Student: The target is a bacterial helix-turn-helix transcriptional regulator: MNTKILRDLFIGFIRIHILFHANQESVFGSALMIELARHGYNVGPGTLYPILHGLEKDGLLLSKTRVVNGKRRRCYEITGYGKDLLDKARQQAKELIEEIDEENRNVNEKEY

The starting binder is a nanobody: EVQLVESGGGLVQAGGSLRLSCVASGIPIDLMYLAWYRQPPGNERDWVATINGDLLHYADSVKGRFTVSRDNAKNTLYLQMNSLEPEDTATYYCWDERRKIWGQGTLVTVSS

Co-folded model of the target and the binder:
């Protein structure tokens, strides 16, 4: 199995997670690492911050420095383009899951 | 203080063209992260297009028909709208993504 291919796939899911959380509220890196860990993605700063910078460079996120709990933090918010991309990703994921569920239902119906 | 003022809206026949303008004040336009939105009658504002530096992104519904550009000397953002359809009827707004500032809007009506 090509480990690079699996990593590329999971980086894609991490990007969608980041966009989803930035759509709910302004987020910063250390809070995102905690939230991603809850979903089984153990990413450190060396992985997460390049992803965040890339999303901002691509116009999907915007950052501002804010004071959070007495510390200056780089906080990220989703853009209009980012929301559009998130909606497309959600639609594609829904179509994939529905296709898988139809295959599973067809297999189960044959067994019964 | 940053302000955005849209103009160029009007009544146009289907298949026609219009160019909208958004004049920015307070900050040079090439330092701004700007977007066009539109609000069809009785509906929410929909993202249309984004410009941030060299990044240009368009909603699928307008790709190939609408073009965003800017004139730094006039501090003006443009939306060139070609091959207009009745579904393009909306109030068009300029939006500053970073500062969360809307213009007043300019009405475009496309008659069949």
């Amino acid at each position: 199995m090509n480990t690079k291919i699996l990593r590329d796939l999971f980086i894609g899911f991490i990007r969608i997670h980041i966009l989803f959380h930035a759509n709910q509220e302004s987020v910063f890196g250390s809070a995102l690492m905690i939230e991603l860990a809850r979903h089984g993605y153990n990413v450190g700063p060396g992985t997460l911050y390049p992803i965040l910078h890339g999303l901002e460079k691509d116009g999907l996120l915007l950052s501002k420095t804010r004071v959070v709990n007495g510390k200056r933090r780089r906080c990220y918010e989703i853009t209009g383009y980012g929301k559009d991309l998130l909606d497309k990703a959600r639609q594609q994921a829904k179509e994939l899951i529905e296709e898988i569920d139809e295959e599973n239902r067809n297999v189960n119906e044959k067994e019964y | 203080e940053v302000q955005l003022v849209e103009s160029g809206g009007g009544l146009v026949q289907a298949g026609g063209s219009l160019r909208l303008s958004c004049v920015a004040s307070g900050i040079p336009i090439d330092l701004m992260y700007l977007a066009w939105y539109r609000q069809p009658p009785g509906n929410e504002r929909d993202w249309v297009a984004t410009i941030n530096g060299d990044l240009l992104h368009y909603a699928d519904s307008v790709k190939g028909r609408f073009t965003v550009s800017r004139d730094n000397a006039k501090n003006t953002l443009y939306l060139q709208m070609n091959s207009l359809e009745p579904e393009d009827t909306a109030t068009y707004y300029c939006w500053d993504e970073r500062r969360k500032i809307w213009g007043q809007g300019t009405l475009v009506t496309v008659s069949s």

How does it sit?

Tutor: All structures and binding outcomes here are computed, and none is measured in an assay. With each chain numbered sequentially, Tyr33 in CDR1 lies against the target's Gly59, Leu62 and Thr79, while His57 in CDR2 meets its Asp58 and Tyr81. In CDR3, Glu97, Arg98 and Lys100 reach the target's strands and the start of a helix at Gly80. Framework residues Trp47 and Asp60 contact that helix.

Student: What does the first trial, E97M, do?

Tutor: Predicted binding is much weaker. Glu97 rests against the target's Thr79 and hydrogen-bonds to its Gly80 backbone, whereas the variant has no reliable placement. Methionine probably cannot replace that polar attachment.

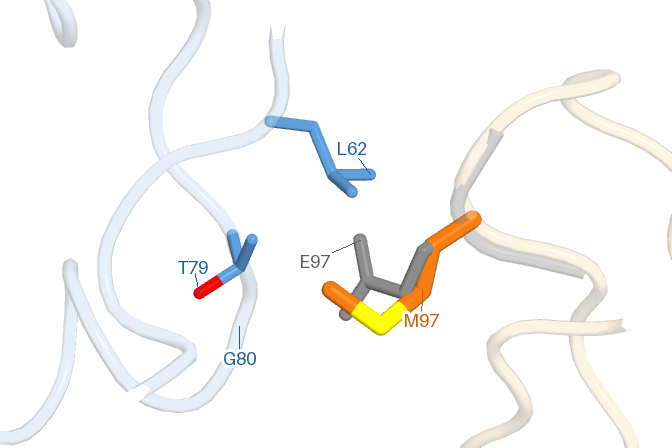
E97M overlaid on the earlier pose near target Leu62, Thr79 and Gly80, with the old side chain gray, the new orange and target residues blue. The close-ups each come from a single predicted structure, whose polar contacts are dashed; the text follows the consensus of the predictions, so the two can differ.

Student: What about N52K with R98Y?

Tutor: The pair is predicted to bind better and becomes the working design. In CDR2, Asn52 has no steady contact, and Lys52 only grazes the target's Glu56. Tyr98 gives up arginine's contacts with target Leu62 and Ser63, keeps the backbone hydrogen bond to Lys64 and now lies against that lysine. An uncharged ring may suit this positive neighbor, but neither substitution can be credited alone.

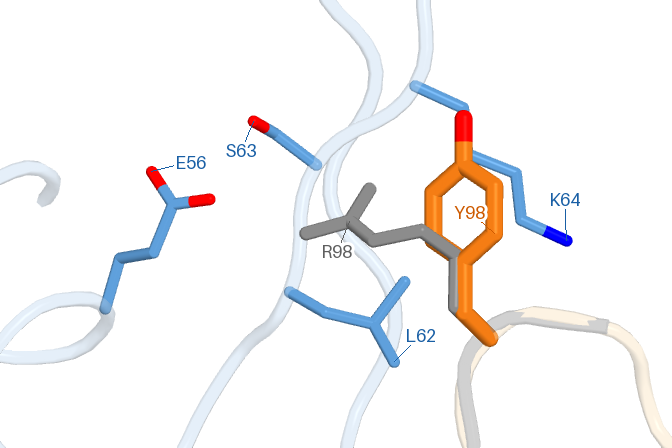
R98Y with target Glu56, Leu62, Ser63 and Lys64.

Student: And Y33F with E97L?

Tutor: They are predicted to diminish binding greatly, and no dependable pose emerges. They remove the side-chain groups that hydrogen-bond to the target's Gly59 and Gly80 backbones. This trial cannot say which loss matters.

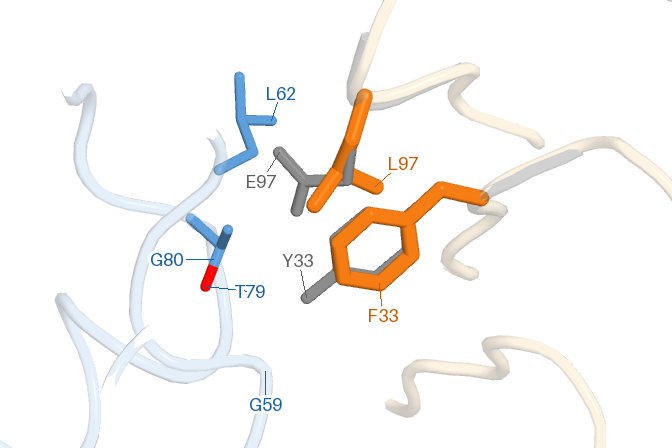
Y33F and E97L overlaid on the earlier pose near target Gly59, Leu62, Thr79 and Gly80.

Student: How does Y33D fare?

Tutor: It is predicted to bind far worse, with its placement uncertain. Tyrosine's ring covers the target's Leu62 and Thr79, and a short, charged aspartate seems a poor cover for that partly nonpolar patch.

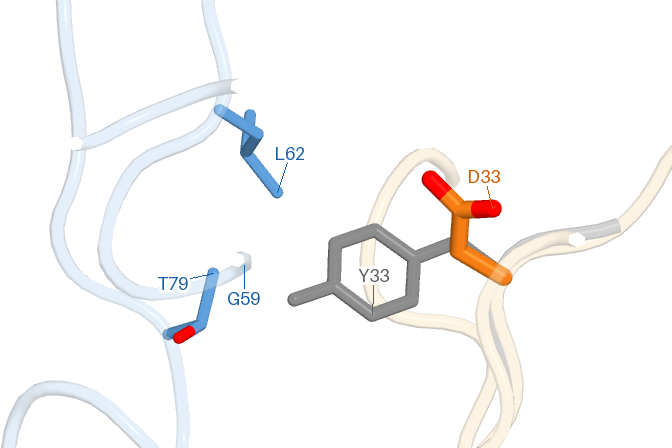
Y33D overlaid on the earlier pose near target Gly59, Leu62 and Thr79.

Student: Suppose E97A is paired with Y98W?

Tutor: Predicted binding is far weaker, without a trustworthy pose. Alanine lacks the carboxylate that meets the target's Gly80, and tryptophan adds bulk where tyrosine meets its Lys64. Either could contribute.

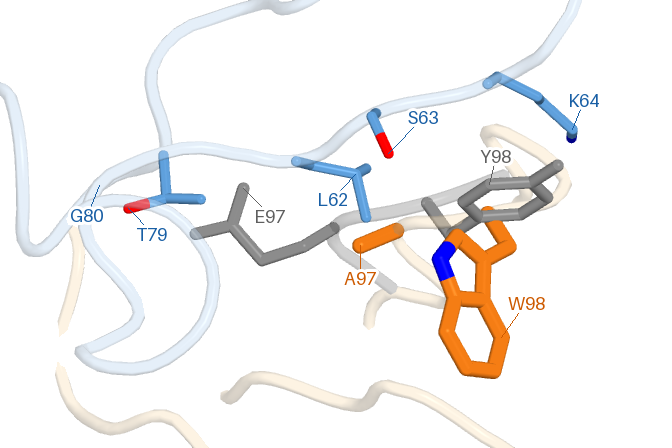
Y98W and E97A with target Leu62, Ser63, Lys64, Thr79 and Gly80.

Student: What about Y33F by itself?

Tutor: It is predicted to boost binding and joins the working design. Phe33 loses the hydrogen bond to the target's Gly59 but nestles against Gly59, Leu62 and Thr79, suggesting that the ring matters more than the hydroxyl. An unfavorable approach between binder Lys63 and target Lys88 also disappears. This points to E97L as the trouble in the earlier pairing.

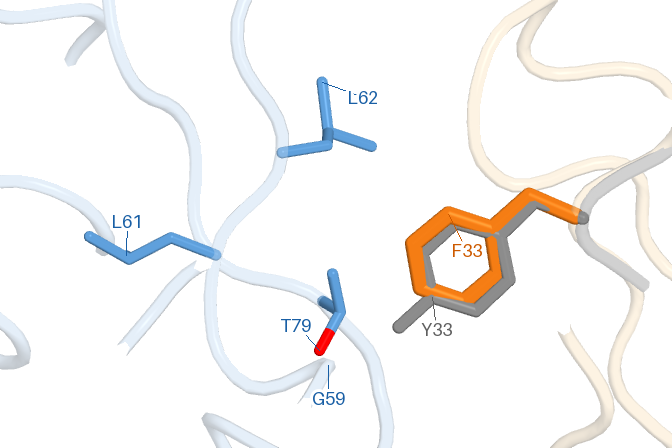
Y33F with target Gly59, Leu61, Leu62 and Thr79.

Student: What comes of F33I with Y98I?

Tutor: The variant is predicted to bind much worse. Ile33 holds none of phenylalanine's contacts, and Ile98 keeps the backbone bond to the target's Lys64 but no longer lies against it. Binder Lys52 gains a hydrogen bond to target Glu56's backbone, yet the branched side chains apparently cover too little of what the rings covered.

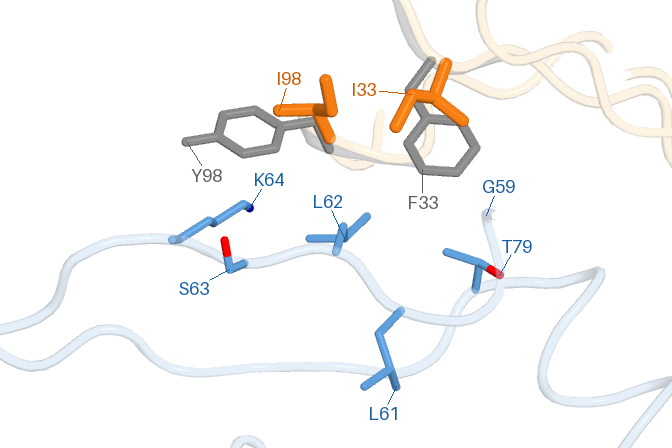
Y98I and F33I with target Gly59, Leu61, Leu62, Ser63, Lys64 and Thr79.

Student: And H57I with E97H?

Tutor: Predicted binding is much weaker, and the pose is unresolved. In the working design, His57 touches and hydrogen-bonds to the target's Tyr81. Isoleucine cannot make that bond, and the Glu97 link to target Gly80 is disturbed at the same time.

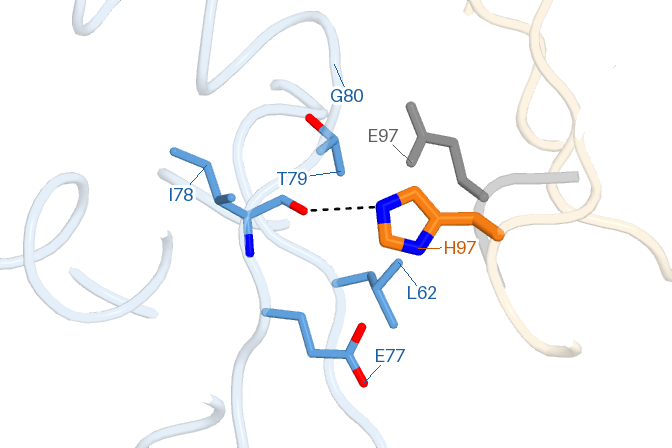
E97H with target Leu62, Glu77, Ile78, Thr79 and Gly80.

Student: How about H57V with E97Y?

Tutor: These are predicted to diminish binding sharply. Val57 touches the target's Tyr81 without a hydrogen bond. Tyr97 retains the Gly80 bond and adds contact with target Leu62, but binder Phe33 loses touch with Gly59, and binder Lys100 nears the like-charged target Arg66. Keeping a bond to Gly80 is evidently not enough here.

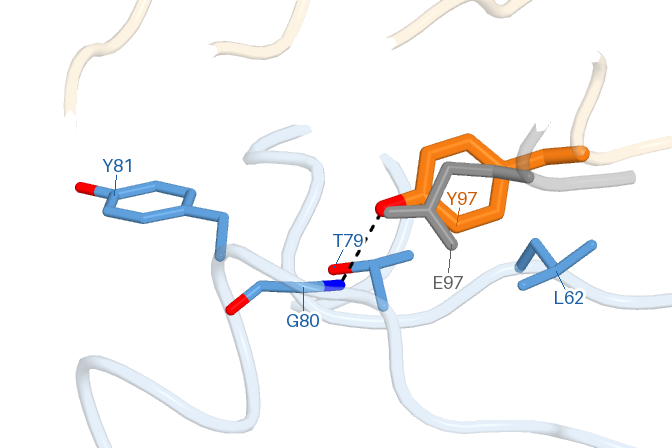
E97Y with target Leu62, Thr79, Gly80 and Tyr81.

Student: What does E97H do alone?

Tutor: It is predicted to bind worse. His97 touches the target's Leu62 and Thr79 but loses the Gly80 bond. Binder Tyr98 loses its bond to Lys64 and Lys100 approaches Arg66, although Lys52 gains the Glu56 bond. The drop is smaller than with H57I included, suggesting that His57 contributes.

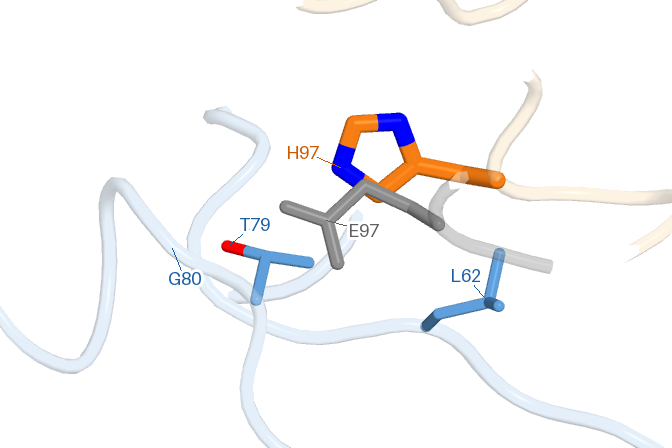
E97H with target Leu62, Thr79 and Gly80.

Student: And E97Q?

Tutor: Predicted binding is far weaker. Gln97 touches the target's Leu62 and Thr79 without bonding to Gly80, and binder Lys52 again bonds to Glu56. Glutamine has nearly glutamate's shape, so charge probably matters: the exposed backbone NH groups at a helix's start welcome a carboxylate. The contacts do not explain why glutamine fares worse than histidine.

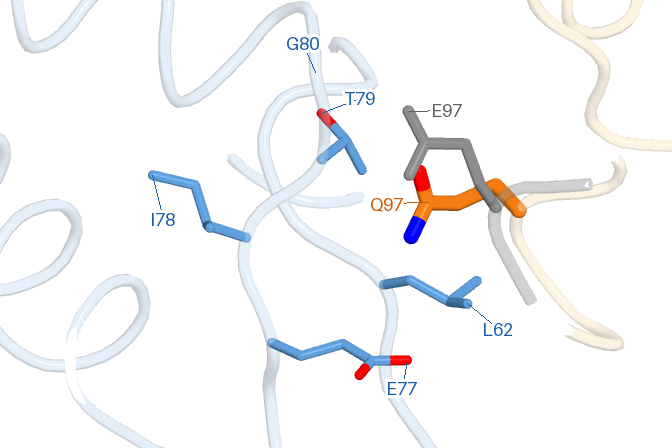
E97Q with target Leu62, Glu77, Ile78, Thr79 and Gly80.

Student: What happens with F33D and Y98E?

Tutor: Together they are predicted to bind far worse. Asp33 only brushes the target's Leu62, and Glu98 scarcely reaches Leu62 and Lys64. Binder Glu97 also loses its Gly80 bond, so replacing both rings with acids seems to loosen the surrounding interface.

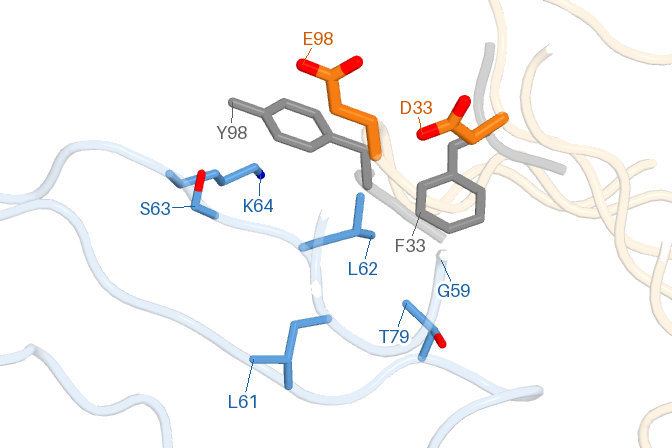
F33D and Y98E with target Gly59, Leu61, Leu62, Ser63, Lys64 and Thr79.

Student: And F33Y with L55E?

Tutor: Predicted binding becomes much weaker. Tyr33 regains its bond to the target's Gly59 but loses contact with Leu62. In CDR2, Leu55 rests against target Asp58, where Glu55 now brings a like charge. Repulsion probably adds to the cost of restoring tyrosine, despite binder Lys52 bonding to Glu56.

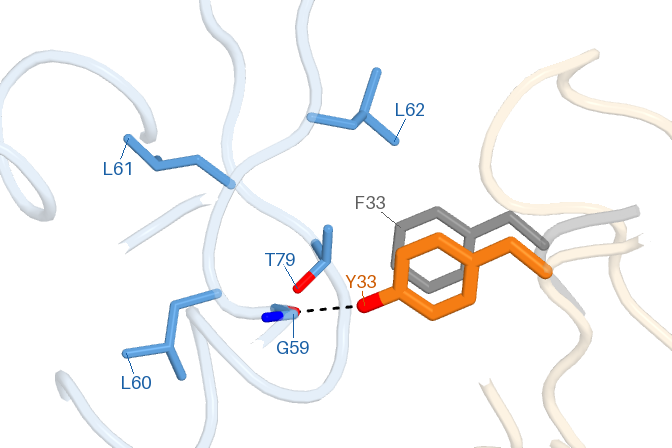
F33Y with target Gly59, Leu60, Leu61, Leu62 and Thr79.

Student: How does F33R do?

Tutor: It is predicted to diminish binding greatly, leaving no convincing pose. Phenylalanine's fit against the target's Gly59, Leu62 and Thr79 is probably hard for a flexible, charged side chain to reproduce. Neither charge appears welcome here.

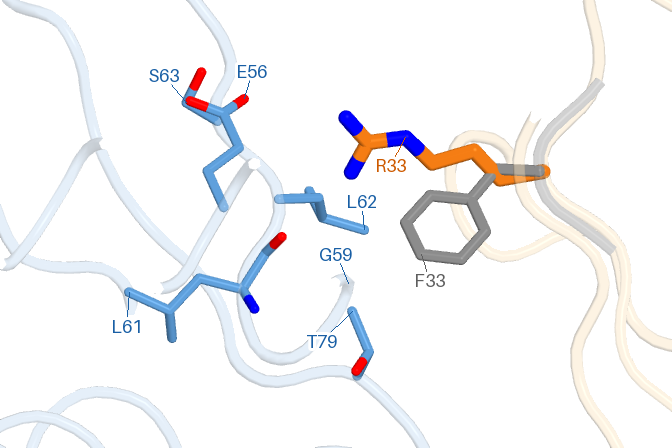
F33R overlaid on the earlier pose near target Glu56, Gly59, Leu61, Leu62, Ser63 and Thr79.

Student: What about L55F with E97L?

Tutor: This variant is predicted to bind much worse and cannot be placed reliably. Phenylalanine enlarges the side chain next to the target's Asp58, while leucine removes the carboxylate facing Gly80. Given the other results at binder position 97, that loss may suffice, leaving Phe55's effect unknown.

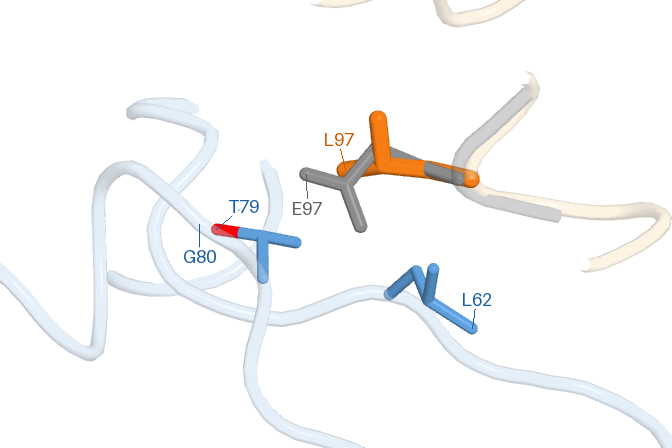
E97L overlaid on the earlier pose near target Leu62, Thr79 and Gly80.

Student: And L55Y with Y98E?

Tutor: Predicted binding is far weaker. Tyr55 contacts the target's Lys57 instead of Asp58. Glu98 keeps the backbone bond to target Lys64, but loses tyrosine's packing and forms no salt bridge in return. The two effects cannot be separated.

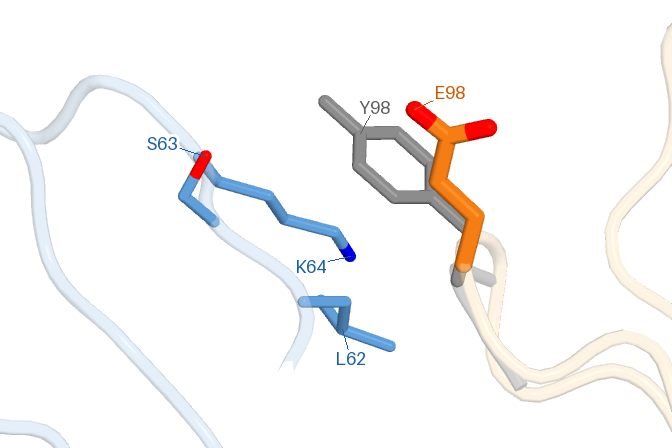
Y98E with target Leu62, Ser63 and Lys64.

Student: Which design is best overall?

Tutor: The one carrying Y33F, N52K and R98Y is predicted to bind far better than the start, with moderate confidence in its interface: EVQLVESGGGLVQAGGSLRLSCVASGIPIDLMFLAWYRQPPGNERDWVATIKGDLLHYADSVKGRFTVSRDNAKNTLYLQMNSLEPEDTATYYCWDEYRKIWGQGTLVTVSS

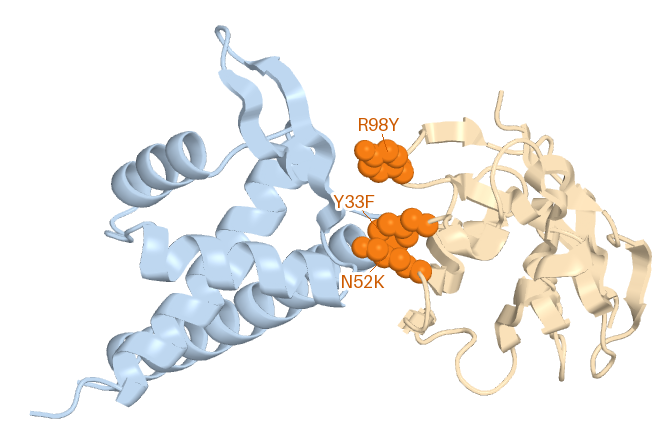
The final complex, with the target pale blue, the binder pale orange and side chains that differ from the start as orange spheres.

Student: So what does this target want from a binder?

Tutor: The predictions favor glutamate at binder position 97, bonded to the target's Gly80 backbone, and phenylalanine at 33, covering Gly59, Leu62 and Thr79. With less certainty, since their substitutions come in pairs, they favor Tyr98 against target Lys64, His57 bonded to Tyr81, and Leu55 beside Asp58. Binder Lys52 has no established role of its own.

The binder's Trp47 lies against target Gly80, Tyr81 and Asp84, while its Asp60 and Lys100 form salt bridges with Lys88 and Glu77, though no trial varies these three. The predictions argue against replacing Glu97, even with glutamine, and against a charge at 33. More tentatively, they discourage trading the rings for isoleucine or placing an acid at 55 or 98.